Antibody Fv design against alpha-amylase inhibitor Paim-1

Target, Paim-1 from Streptomyces olivaceoviridis: ASEPAPACVVMYESWRYTTAANNCADTVSVSVAYQDGATGPCATLPPGAVTTVGEGYLGEHGHPDHLALCPSS

Starting Fv, with heavy (HC) and light (LC) chains each numbered sequentially: VH: QVQLVQSGAEVKKPGASVKVSCKAFGYTSDDNIIHWVRQAPGQGLEWVGWIILGKGDTNYAQKFQGRVTMTRDTSISTAYMELSRLRSDDTAVYYCARESDVGLYLGIWGQGTMVTVSS VL: DIQMTQSPSSVSASVGDRVTIACRASESIGSILNWYQQRPGKAPQLLIYAASILQSGVPSRFSGSGSGTDFTLTINSLQPEDFATYYCQQDYTPPVTFGGGTKLEIK

Predicted starting complex, target first:
């Protein structure tokens, strides 16, 4: 089980996309954890980055639950 | 920087069809989504639908289902919206807008195309 | 369909004033709420996305807040170029819907 991402990494949920914004001072690597237990791939976000991290809530895994820290490669 | 340039104004009679083009200049990709939004004179913004440029998949607002067709020609980076069986209340400026790469907003808008439907 | 209700429909204000514009969604849209500015005769331009994130190049006198159903756009120290119509827009759930707009006029 991965640690939750810091609060300065914000998750945005919509029907098509789950998006993460890194408002932290440091680079953070995160993956989306869905309510059905699935996880998305690990994404590395520099400070200020906004990027899609997975499908939205009408996708295969339904609603996302949170962002979790993941090891970067 | 990406720009969207639309075709010129159209004057049509009721019952006719109109086809508006939206040409993208600058970087484009197959994942780009073009939205169409209209605005009747003195009124607010109304979403018509969108098209995914690469695949051509479309999604239309229910109000326009059966009357609107959105297509594209990726070789010239151009999206099209055709509206048939025009009525006087279809008079509006029709905008194309490109969805951002992160999907949250419509970041780049065309200049608009005035379509006037009059008897 | 999610209905977006803006208030007021118009407001008169002077340069230097602080103005707030409200937008209410008919059901929760999380934070997926955008604000656009439209000057007369021009296409809309994005100001704020995701309720509170300013688009690059937007002056810091613009700010957005809210989540769920109730959102506000605030303009601090109004400037002459800010007299325009403002629209909120949700993309949380299809179809995409806009508020009715708020026209900001010089007093």
């Amino acid at each position: 089980a991965s640690e939750p991402a810091p609060a300065c990494v914000v998750m945005y949920e919509s029907w098509r996309y789950t998006t993460a914004a890194n408002n932290c001072a440091d680079t953070v690597s995160v993956s989306v954890a869905y309510q059905d237990g699935a996880t998305g791939p690990c994404a590395t976000l520099p400070p200020g980055a906004v990027t899609t991290v997975g499908e939205g809530y009408l996708g295969e895994h339904g609603h996302p639950d949170h962002l979790a820290l993941c090891p970067s490669s | 920087q990406v720009q969207l340039v639309q075709s010129g104004a159209e004057v049509k009679k009721p019952g006719a069809s109109v086809k508006v083009s939206c040409k993208a200049f600058g970087y484009t990709s197959d994942d780009n989504i073009i939205h169409w939004v209209r605005q009747a004179p003195g009124q607010g913004l109304e979403w018509v639908g969108w098209i995914i440029l690469g695949k051509g998949d479309t999604n239309y607002a229910q109000k326009f289902q059966g009357r609107v067709t959105m297509t594209r020609d990726t070789s010239i980076s151009t999206a099209y919206m055709e509206l048939s069986r025009l009525r006087s209340d279809d008079t509006a400026v029709y905008y194309c807008a490109r969805e951002s790469d992160v999907g949250l907003y419509l970041g780049i808008w065309g200049q608009g195309t005035m379509v006037t439907v009059s008897s | 369909d999610i209905q977006m209700t803006q208030s007021p429909s118009s407001v008169s204000a002077s340069v230097g004033d602080r103005v707030t514009i409200a937008c209410r969604a008919s059901e929760s849209i999380g934070s997926i709420l955008n604000w656009y500015q439209q000057r007369p005769g021009k296409a809309p331009q994005l100001l704020i996305y995701a309720a509170s994130i300013l688009q690059s190049g937007v002056p810091s006198r613009f700010s957005g807040s809210g989540s769920g159903t109730d959102f506000t756009l605030t303009i601090n120290s109004l400037q002459p170029e800010d007299f325009a119509t403002y629209y909120c827009q949700q993309d949380y759930t299809p179809p995409v819907t806009f508020g009715g707009g708020t026209k900001l006029e010089i007093k």

All structures and binding effects here are computed predictions, not measurements.

1. The first candidate swaps LC Ser31 to Asn and LC Asp91 to Asn. The serine rests against target Tyr12, and the aspartate hydrogen-bonds to target Trp15. Modelled with the target, this variant seems no different as a binder, so the starting design remains the parent. Both asparagines keep those partners, suggesting that LC position 91 needs no charge. Elsewhere, HC Glu99 loses its salt bridge to target Arg16, while LC Tyr92 gains a hydrogen bond to target Glu13.

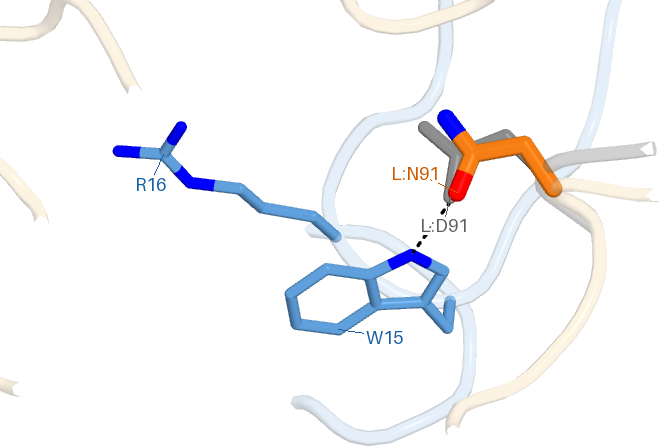
LC Asp91 to Asn, with the old side chain gray, the new one orange, and target Trp15 and Arg16 blue. The close-ups each come from a single predicted structure, whose polar contacts are dashed; the text counts only contacts that most of the models share.

2. This candidate swaps HC Glu99 to Asp, LC Ile32 to Leu and LC Tyr92 to Pro. The glutamate pairs with target Arg16, and the isoleucine lies along target Tyr12, Glu13 and Ser14. The tyrosine contacts target Glu13, Ser14 and Tyr57, and its backbone hydrogen-bonds to target Trp15 and Tyr57. The set is a large predicted loss for binding and is dropped. No reliable complex emerges. Proline, which lacks a backbone NH, may disrupt those bonds, though its effect is not isolated.

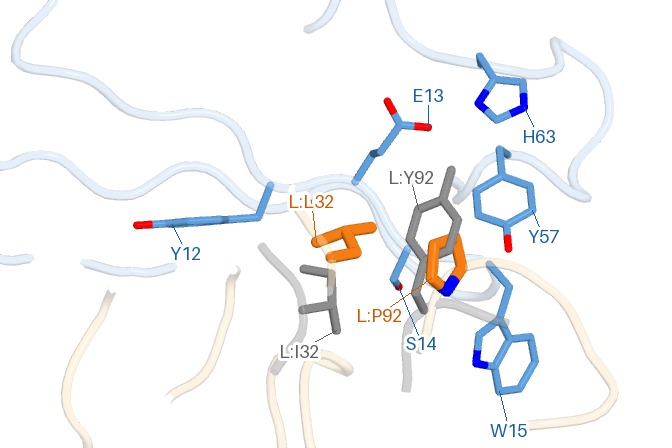
LC Tyr92 to Pro and LC Ile32 to Leu, beside target Tyr12 through Trp15 and Tyr57.

3. The swaps are LC Tyr92 to Ile and LC Pro94 to Arg, both in CDR-L3, where the proline sits against target Trp15. Once they are made, the binder is expected to grip more loosely than the parent, which stays. LC Ile92 keeps the backbone hydrogen bonds but loses the ring's contacts with target Glu13, Ser14 and Tyr57, while LC Arg94 still meets target Trp15. The missing ring is a plausible cause.

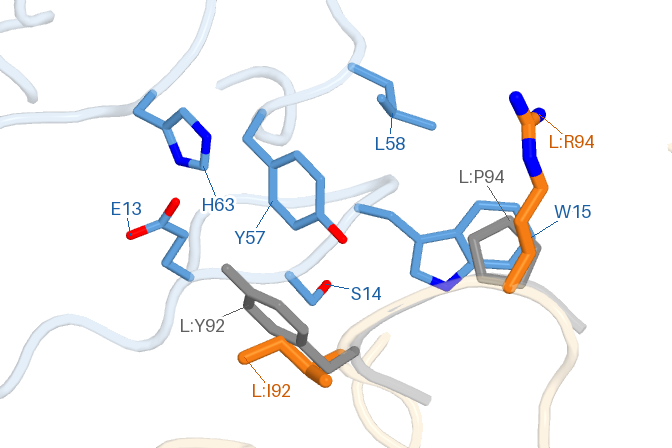
LC Tyr92 to Ile and LC Pro94 to Arg, near target Glu13, Ser14, Trp15 and Tyr57.

4. Next come HC Thr28 to Leu in CDR-H1 and LC Gly30 to Lys in CDR-L1. Neither old residue has a lasting target contact. What the pair does, basically, is boost predicted binding slightly, and it becomes the parent. LC Lys30 forms a salt bridge with target Glu13, which also gains a hydrogen bond from LC Tyr92. HC Leu28 finds no partner, so the lysine is the likelier contributor, although neither swap is tried alone.

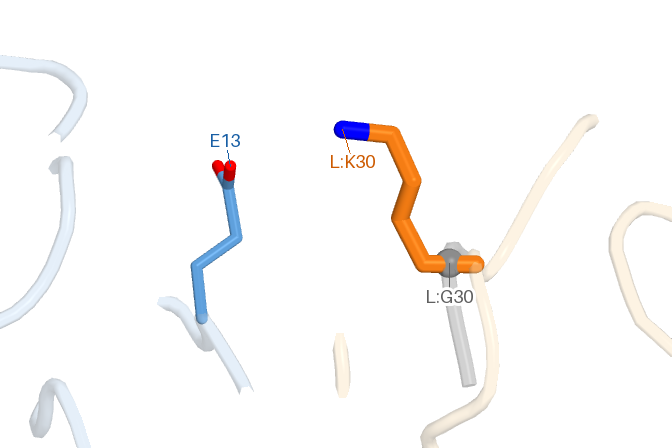
LC Gly30 to Lys, with target Glu13.

5. This candidate swaps HC Ile33 to Asp and LC Ile32 to Trp. The former isoleucine touches target Arg16, the latter target Tyr12 and Glu13. The modelled variant is seemingly a weaker binder and is set aside. HC Asp33 adds a salt bridge to target Arg16 and a hydrogen bond to target Tyr17, and LC Trp32 bonds to the backbone of target Glu13. However, LC Ser31 and LC Ile53 come away from target Tyr12, perhaps displaced by the bulky indole.

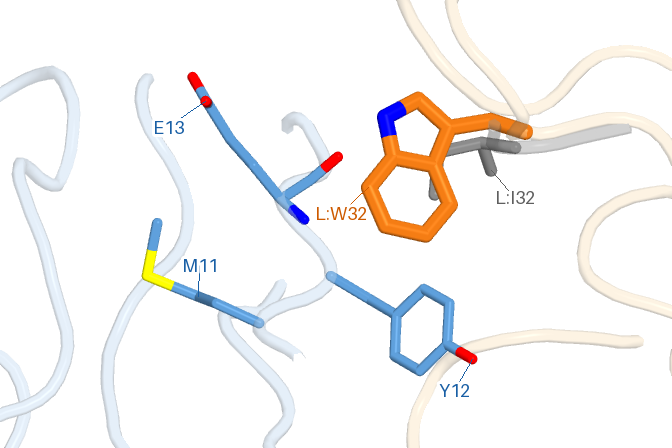
LC Ile32 to Trp, with target Met11, Tyr12 and Glu13.

6. The swaps are HC Val102 to Tyr, LC Ile32 to Glu and LC Tyr92 to His. The valine, in CDR-H3, touches target Val50 and Thr51 and bonds through its backbone to target Thr19. Both LC residues contact target Glu13. The combination is a large computed loss for binding and is discarded. With no trustworthy pose, the cause is uncertain, but a new carboxylate beside target Glu13 could be repelled.

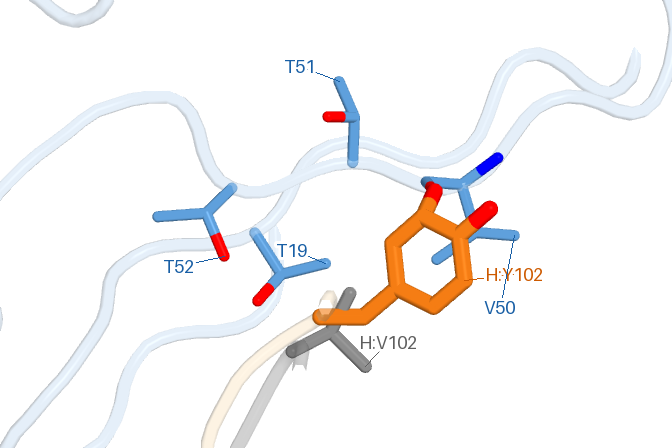
HC Val102 to Tyr, with target Thr19, Val50, Thr51 and Thr52.

7. This candidate swaps HC Glu99 to Trp, LC Ala50 to Trp and LC Asp91 to Tyr. The old residues meet target Arg16, Tyr12 and Trp15, respectively. With these swaps made, the binder is predicted to hold the target far more loosely than the parent, which is kept. The binder cannot be placed with confidence. The large aromatic side chains may overfill the interface.

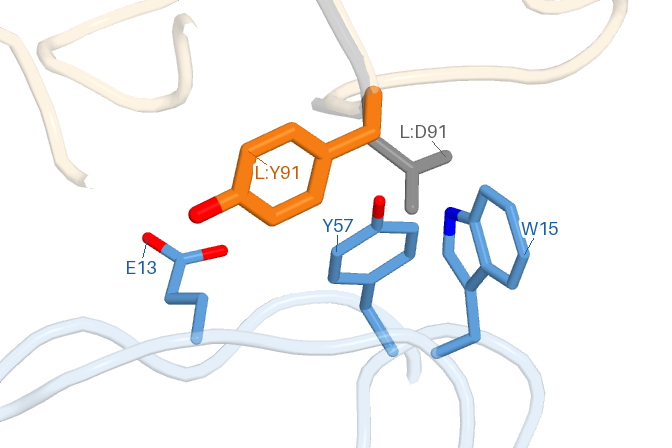
LC Asp91 to Tyr, with the old binder laid onto the new pose, near target Glu13, Trp15 and Tyr57.

8. Here the swaps are LC Ile53 to Tyr and LC Asp91 to Ile. The isoleucine, in CDR-L2, leans on target Tyr12, and the aspartate hydrogen-bonds to target Trp15. What they do is reduce predicted binding, so neither is kept. LC Tyr53 hydrogen-bonds to target Tyr12 and Asn23 and reaches target Ala21. LC Ile91 only grazes target Ser14, and neighbouring contacts with target Glu13 and Ser14 are lost. A branched, nonpolar residue may fit LC position 91 poorly.

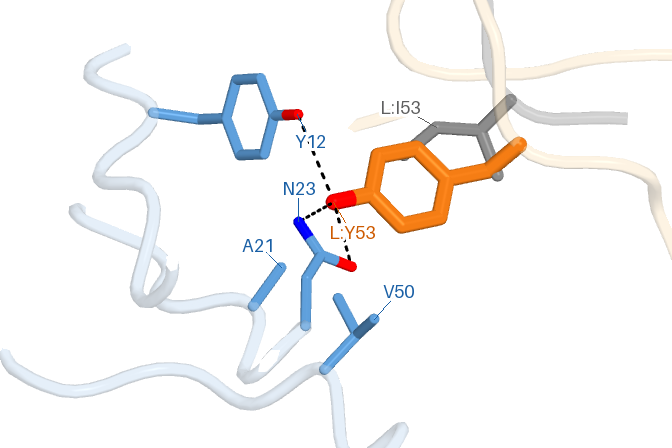
LC Ile53 to Tyr, with target Tyr12, Ala21, Asn23 and Val50.

9. This candidate swaps HC Ile33 to Leu and LC Thr93 to Ser. The isoleucine contacts target Arg16, and the threonine hydrogen-bonds to target Tyr57. In the modelled complex it is seemingly a much stronger binder, and it becomes the parent. HC Leu33 touches both Trp15 and Arg16 of the target, while LC Ser93 gives up the hydrogen bond. HC Glu99 settles against target Arg16 and bonds to target Tyr17. Leucine's shape may suit this loop better, but the swaps cannot be separated.

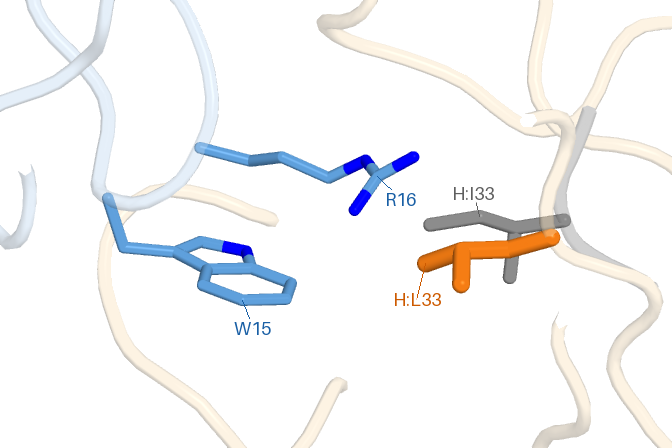
HC Ile33 to Leu, with target Trp15 and Arg16.

10. The swaps are HC Leu104 to His, LC Tyr49 to Ile, LC Tyr92 to Gln and LC Ser93 to Phe. HC Leu104 touches target Thr19, and LC Tyr92 lies against target Glu13 and Tyr57. Framework LC Tyr49 skims target Val50, and the serine skims target Trp15 and Tyr57. Together they are a large predicted loss for binding and are dropped. HC His104 hydrogen-bonds to target Ser14 and Thr19, but LC Gln92 keeps only backbone bonds and HC Leu33 leaves target Trp15 and Arg16. The lost packing probably outweighs the new bonds.

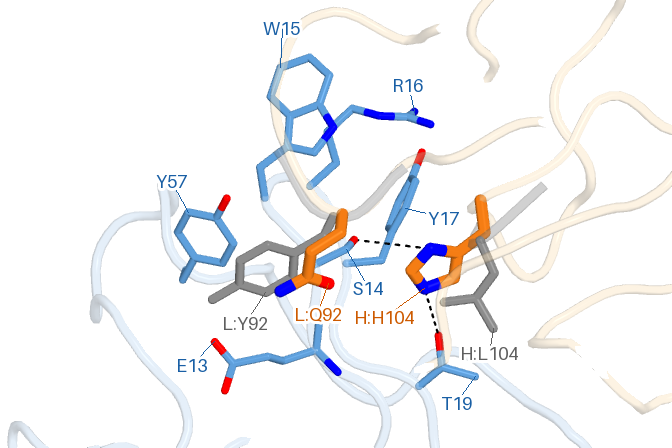
LC Tyr92 to Gln and HC Leu104 to His, with target Glu13 through Tyr17, Thr19 and Tyr57.

11. This candidate swaps HC Lys55 to Ser, HC Val102 to Thr, LC Asp91 to Asn and LC Val96 to Ser. HC Val102 meets target Thr19, Val50 and Thr51, the aspartate bonds to target Ser14 and Trp15, and the others lack stable contacts. Once these are made, the binder is expected to grip slightly more tightly, and it becomes the parent. HC Thr102 keeps the backbone bond to target Thr19 and now nestles against it. Hydrogen bonds to target Glu13, Thr52 and Tyr57 appear elsewhere, but LC Asn91 loses the aspartate's bonds and HC Glu99 its salt bridge. These mixed changes do not clearly explain the gain.

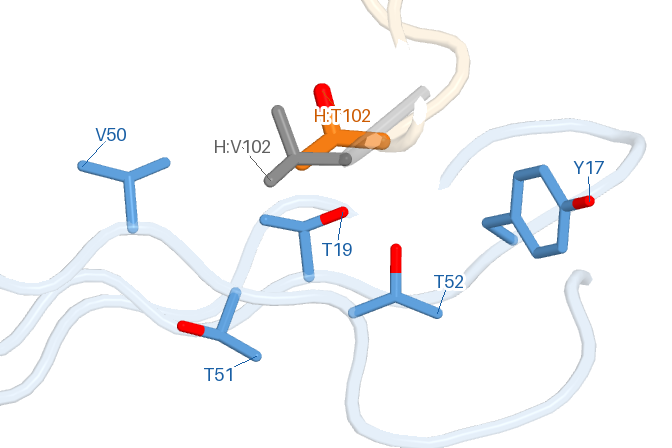
HC Val102 to Thr, with target Tyr17, Thr19 and Val50 through Thr52.

12. Next are HC Asn32 to Thr and LC Ile53 to Leu. The asparagine brushes target Arg16, and the isoleucine contacts target Tyr12. What the pair does, basically, is leave predicted binding as it was, so the parent stays. HC Thr32 makes no persistent contact, and LC Leu53 still meets target Tyr12, which apparently accepts either aliphatic shape.

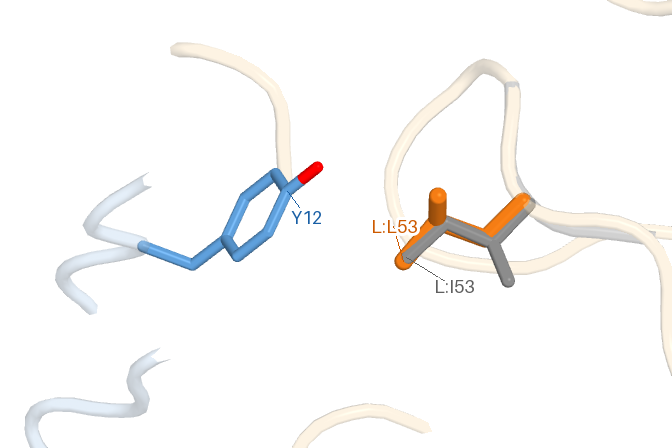
LC Ile53 to Leu, with target Tyr12.

13. This candidate swaps LC Ser31 to Ala, LC Ile53 to Leu and LC Pro95 to Ser. The serine and isoleucine touch target Tyr12, while the proline has no regular partner. Modelled with the target, the variant is seemingly a stronger binder and becomes the parent. LC Ala31 and LC Leu53 stay on target Tyr12, LC Pro94 now reaches target Leu58, and LC Ser93 loses its bond to target Tyr57. Since the leucine was part of a neutral pair before, the gain may come from less polar surroundings for target Tyr12 or from LC Ser95 letting CDR-L3 shift.

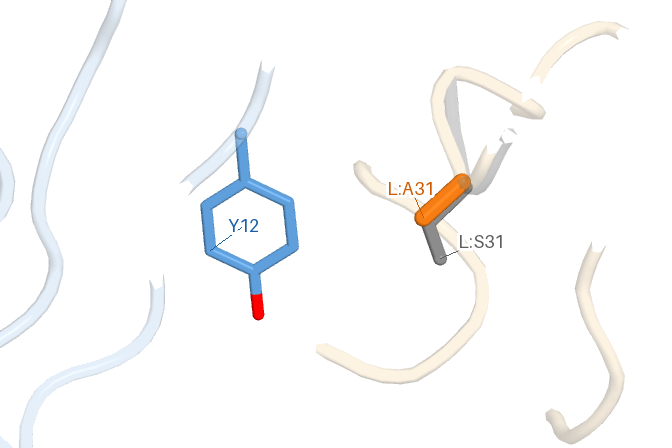
LC Ser31 to Ala, with target Tyr12.

14. The swaps are HC Thr102 to Gln, LC Ser93 to Ile and LC Pro94 to Val. The threonine contacts target Thr19 and Thr51, the serine grazes target Trp15 and Tyr57, and the proline touches target Trp15 and Leu58. The set is computed to be binding-neutral and is not carried forward. HC Gln102 adds a hydrogen bond to the backbone of target Val50, while LC Val94 keeps target Trp15 but loses target Leu58. These changes may cancel.

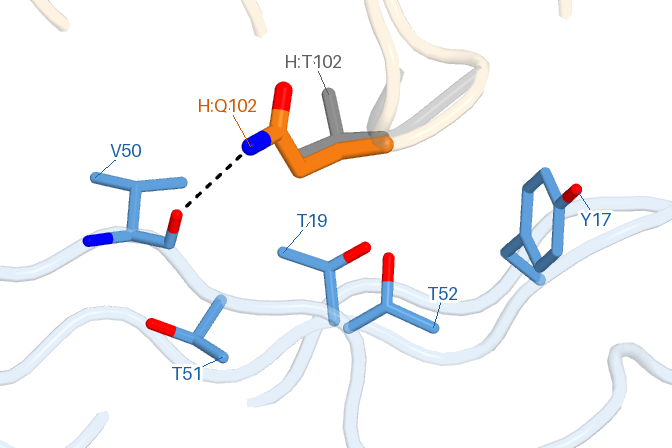
HC Thr102 to Gln, with target Tyr17, Thr19 and Val50 through Thr52.

15. This candidate swaps HC Ile52 to Glu, HC Leu106 to Ile, LC Lys30 to Arg and LC Pro94 to Asp. HC Ile52 brushes target Arg16, and the lysine by now only grazes target Glu13. The proline meets target Trp15 and Leu58, and the leucine has no firm contact. With these made, the binder is predicted to grip about as tightly as the parent, which stays. HC Glu52 and LC Arg30 form salt bridges with target Arg16 and Glu13, respectively, while LC Asp94 loses target Leu58. The cost of stripping water from the charges may offset their pairing.

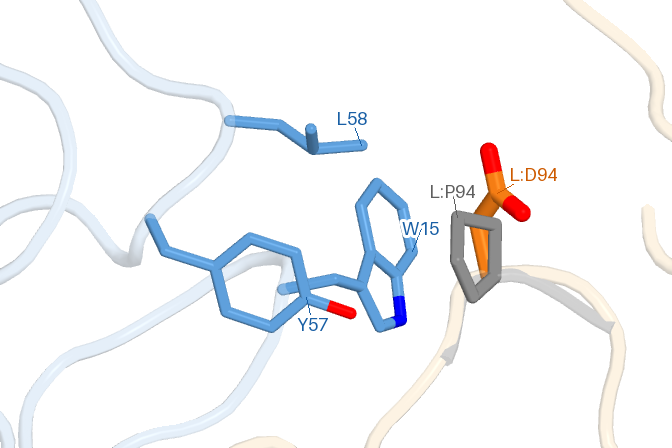
LC Pro94 to Asp, with target Trp15, Tyr57 and Leu58.

16. Here the swaps are HC Glu99 to Asp, HC Thr102 to His, LC Lys30 to Asn and LC Ile32 to Arg. The glutamate and lysine lightly touch target Arg16 and Glu13, respectively. The threonine meets target Thr19 and Thr51, and the isoleucine lines target Tyr12 through Ser14. Their basic effect is to reduce predicted binding, and they are dropped. HC Asp99 pairs with target Arg16 and the other new residues all form hydrogen bonds, but HC His102 loses the backbone bond to target Thr19. That loss, or burying the charge of LC Arg32, may be responsible.

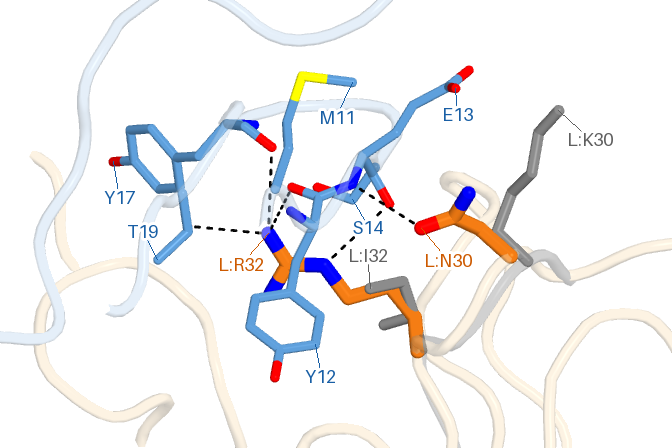
LC Ile32 to Arg and LC Lys30 to Asn, with target Met11 through Ser14, Tyr17 and Thr19.

17. This candidate swaps HC Thr102 to Val, LC Lys30 to Leu and LC Ala31 to Asn. The threonine contacts target Thr19 and Thr51, the lysine skims target Glu13, and the alanine touches target Tyr12. The modelled variant seems no different as a binder, and the parent stays. HC Val102 keeps the backbone bond and adds target Val50 and Thr52, LC Leu30 rests on target Glu13, and LC Asn31 stays on target Tyr12. Contacts lost elsewhere with target Thr19 and Ser14 may balance the additions.

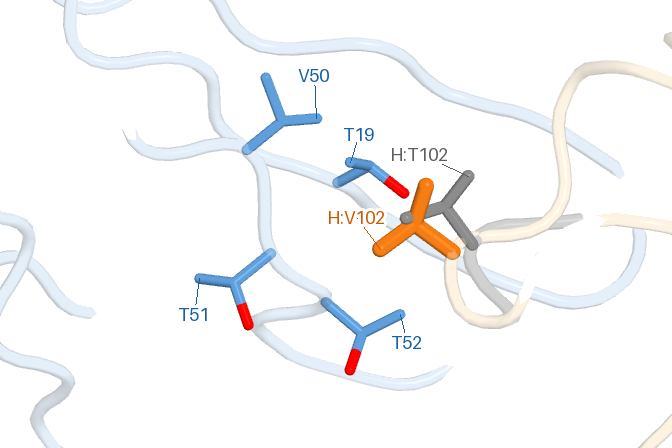
HC Thr102 to Val, with target Thr19 and Val50 through Thr52.

The best design overall is candidate 13, which also carries the swaps of candidates 4, 9 and 11. It has a confidently modelled interface and is predicted to bind far better than the start.

Final sequence: VH: QVQLVQSGAEVKKPGASVKVSCKAFGYLSDDNLIHWVRQAPGQGLEWVGWIILGSGDTNYAQKFQGRVTMTRDTSISTAYMELSRLRSDDTAVYYCARESDTGLYLGIWGQGTMVTVSS VL: DIQMTQSPSSVSASVGDRVTIACRASESIKAILNWYQQRPGKAPQLLIYAASLLQSGVPSRFSGSGSGTDFTLTINSLQPEDFATYYCQQNYSPSSTFGGGTKLEIK

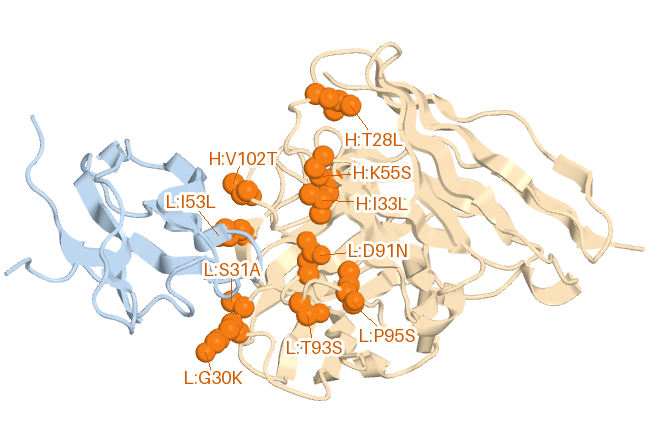
The final complex, with the target pale blue, the binder pale orange and side chains that differ from the start as orange spheres.

The predictions favor a close fit along target Tyr12 through Arg16. Small or aliphatic side chains suit target Tyr12: LC Ala31, Ile32, Ala50 and Leu53. HC Trp50 and LC Pro94 cover target Trp15, while HC Leu33 and the backbone of HC Asp31 hold target Arg16. LC Tyr92 supplies both backbone hydrogen bonds and an aromatic ring against target Glu13, Ser14 and Tyr57. Target Thr19 is met by HC Leu104 and by a backbone bond from HC position 102, where Thr, Val and Gln all appear acceptable.

The predictions also favor keeping LC Tyr92 and LC Ile32, since every candidate replacing either fares worse, although always alongside other swaps. They lean toward Asp or Asn at LC position 91, and away from adding several bulky aromatics or trading nonpolar packing for extra salt bridges and hydrogen bonds.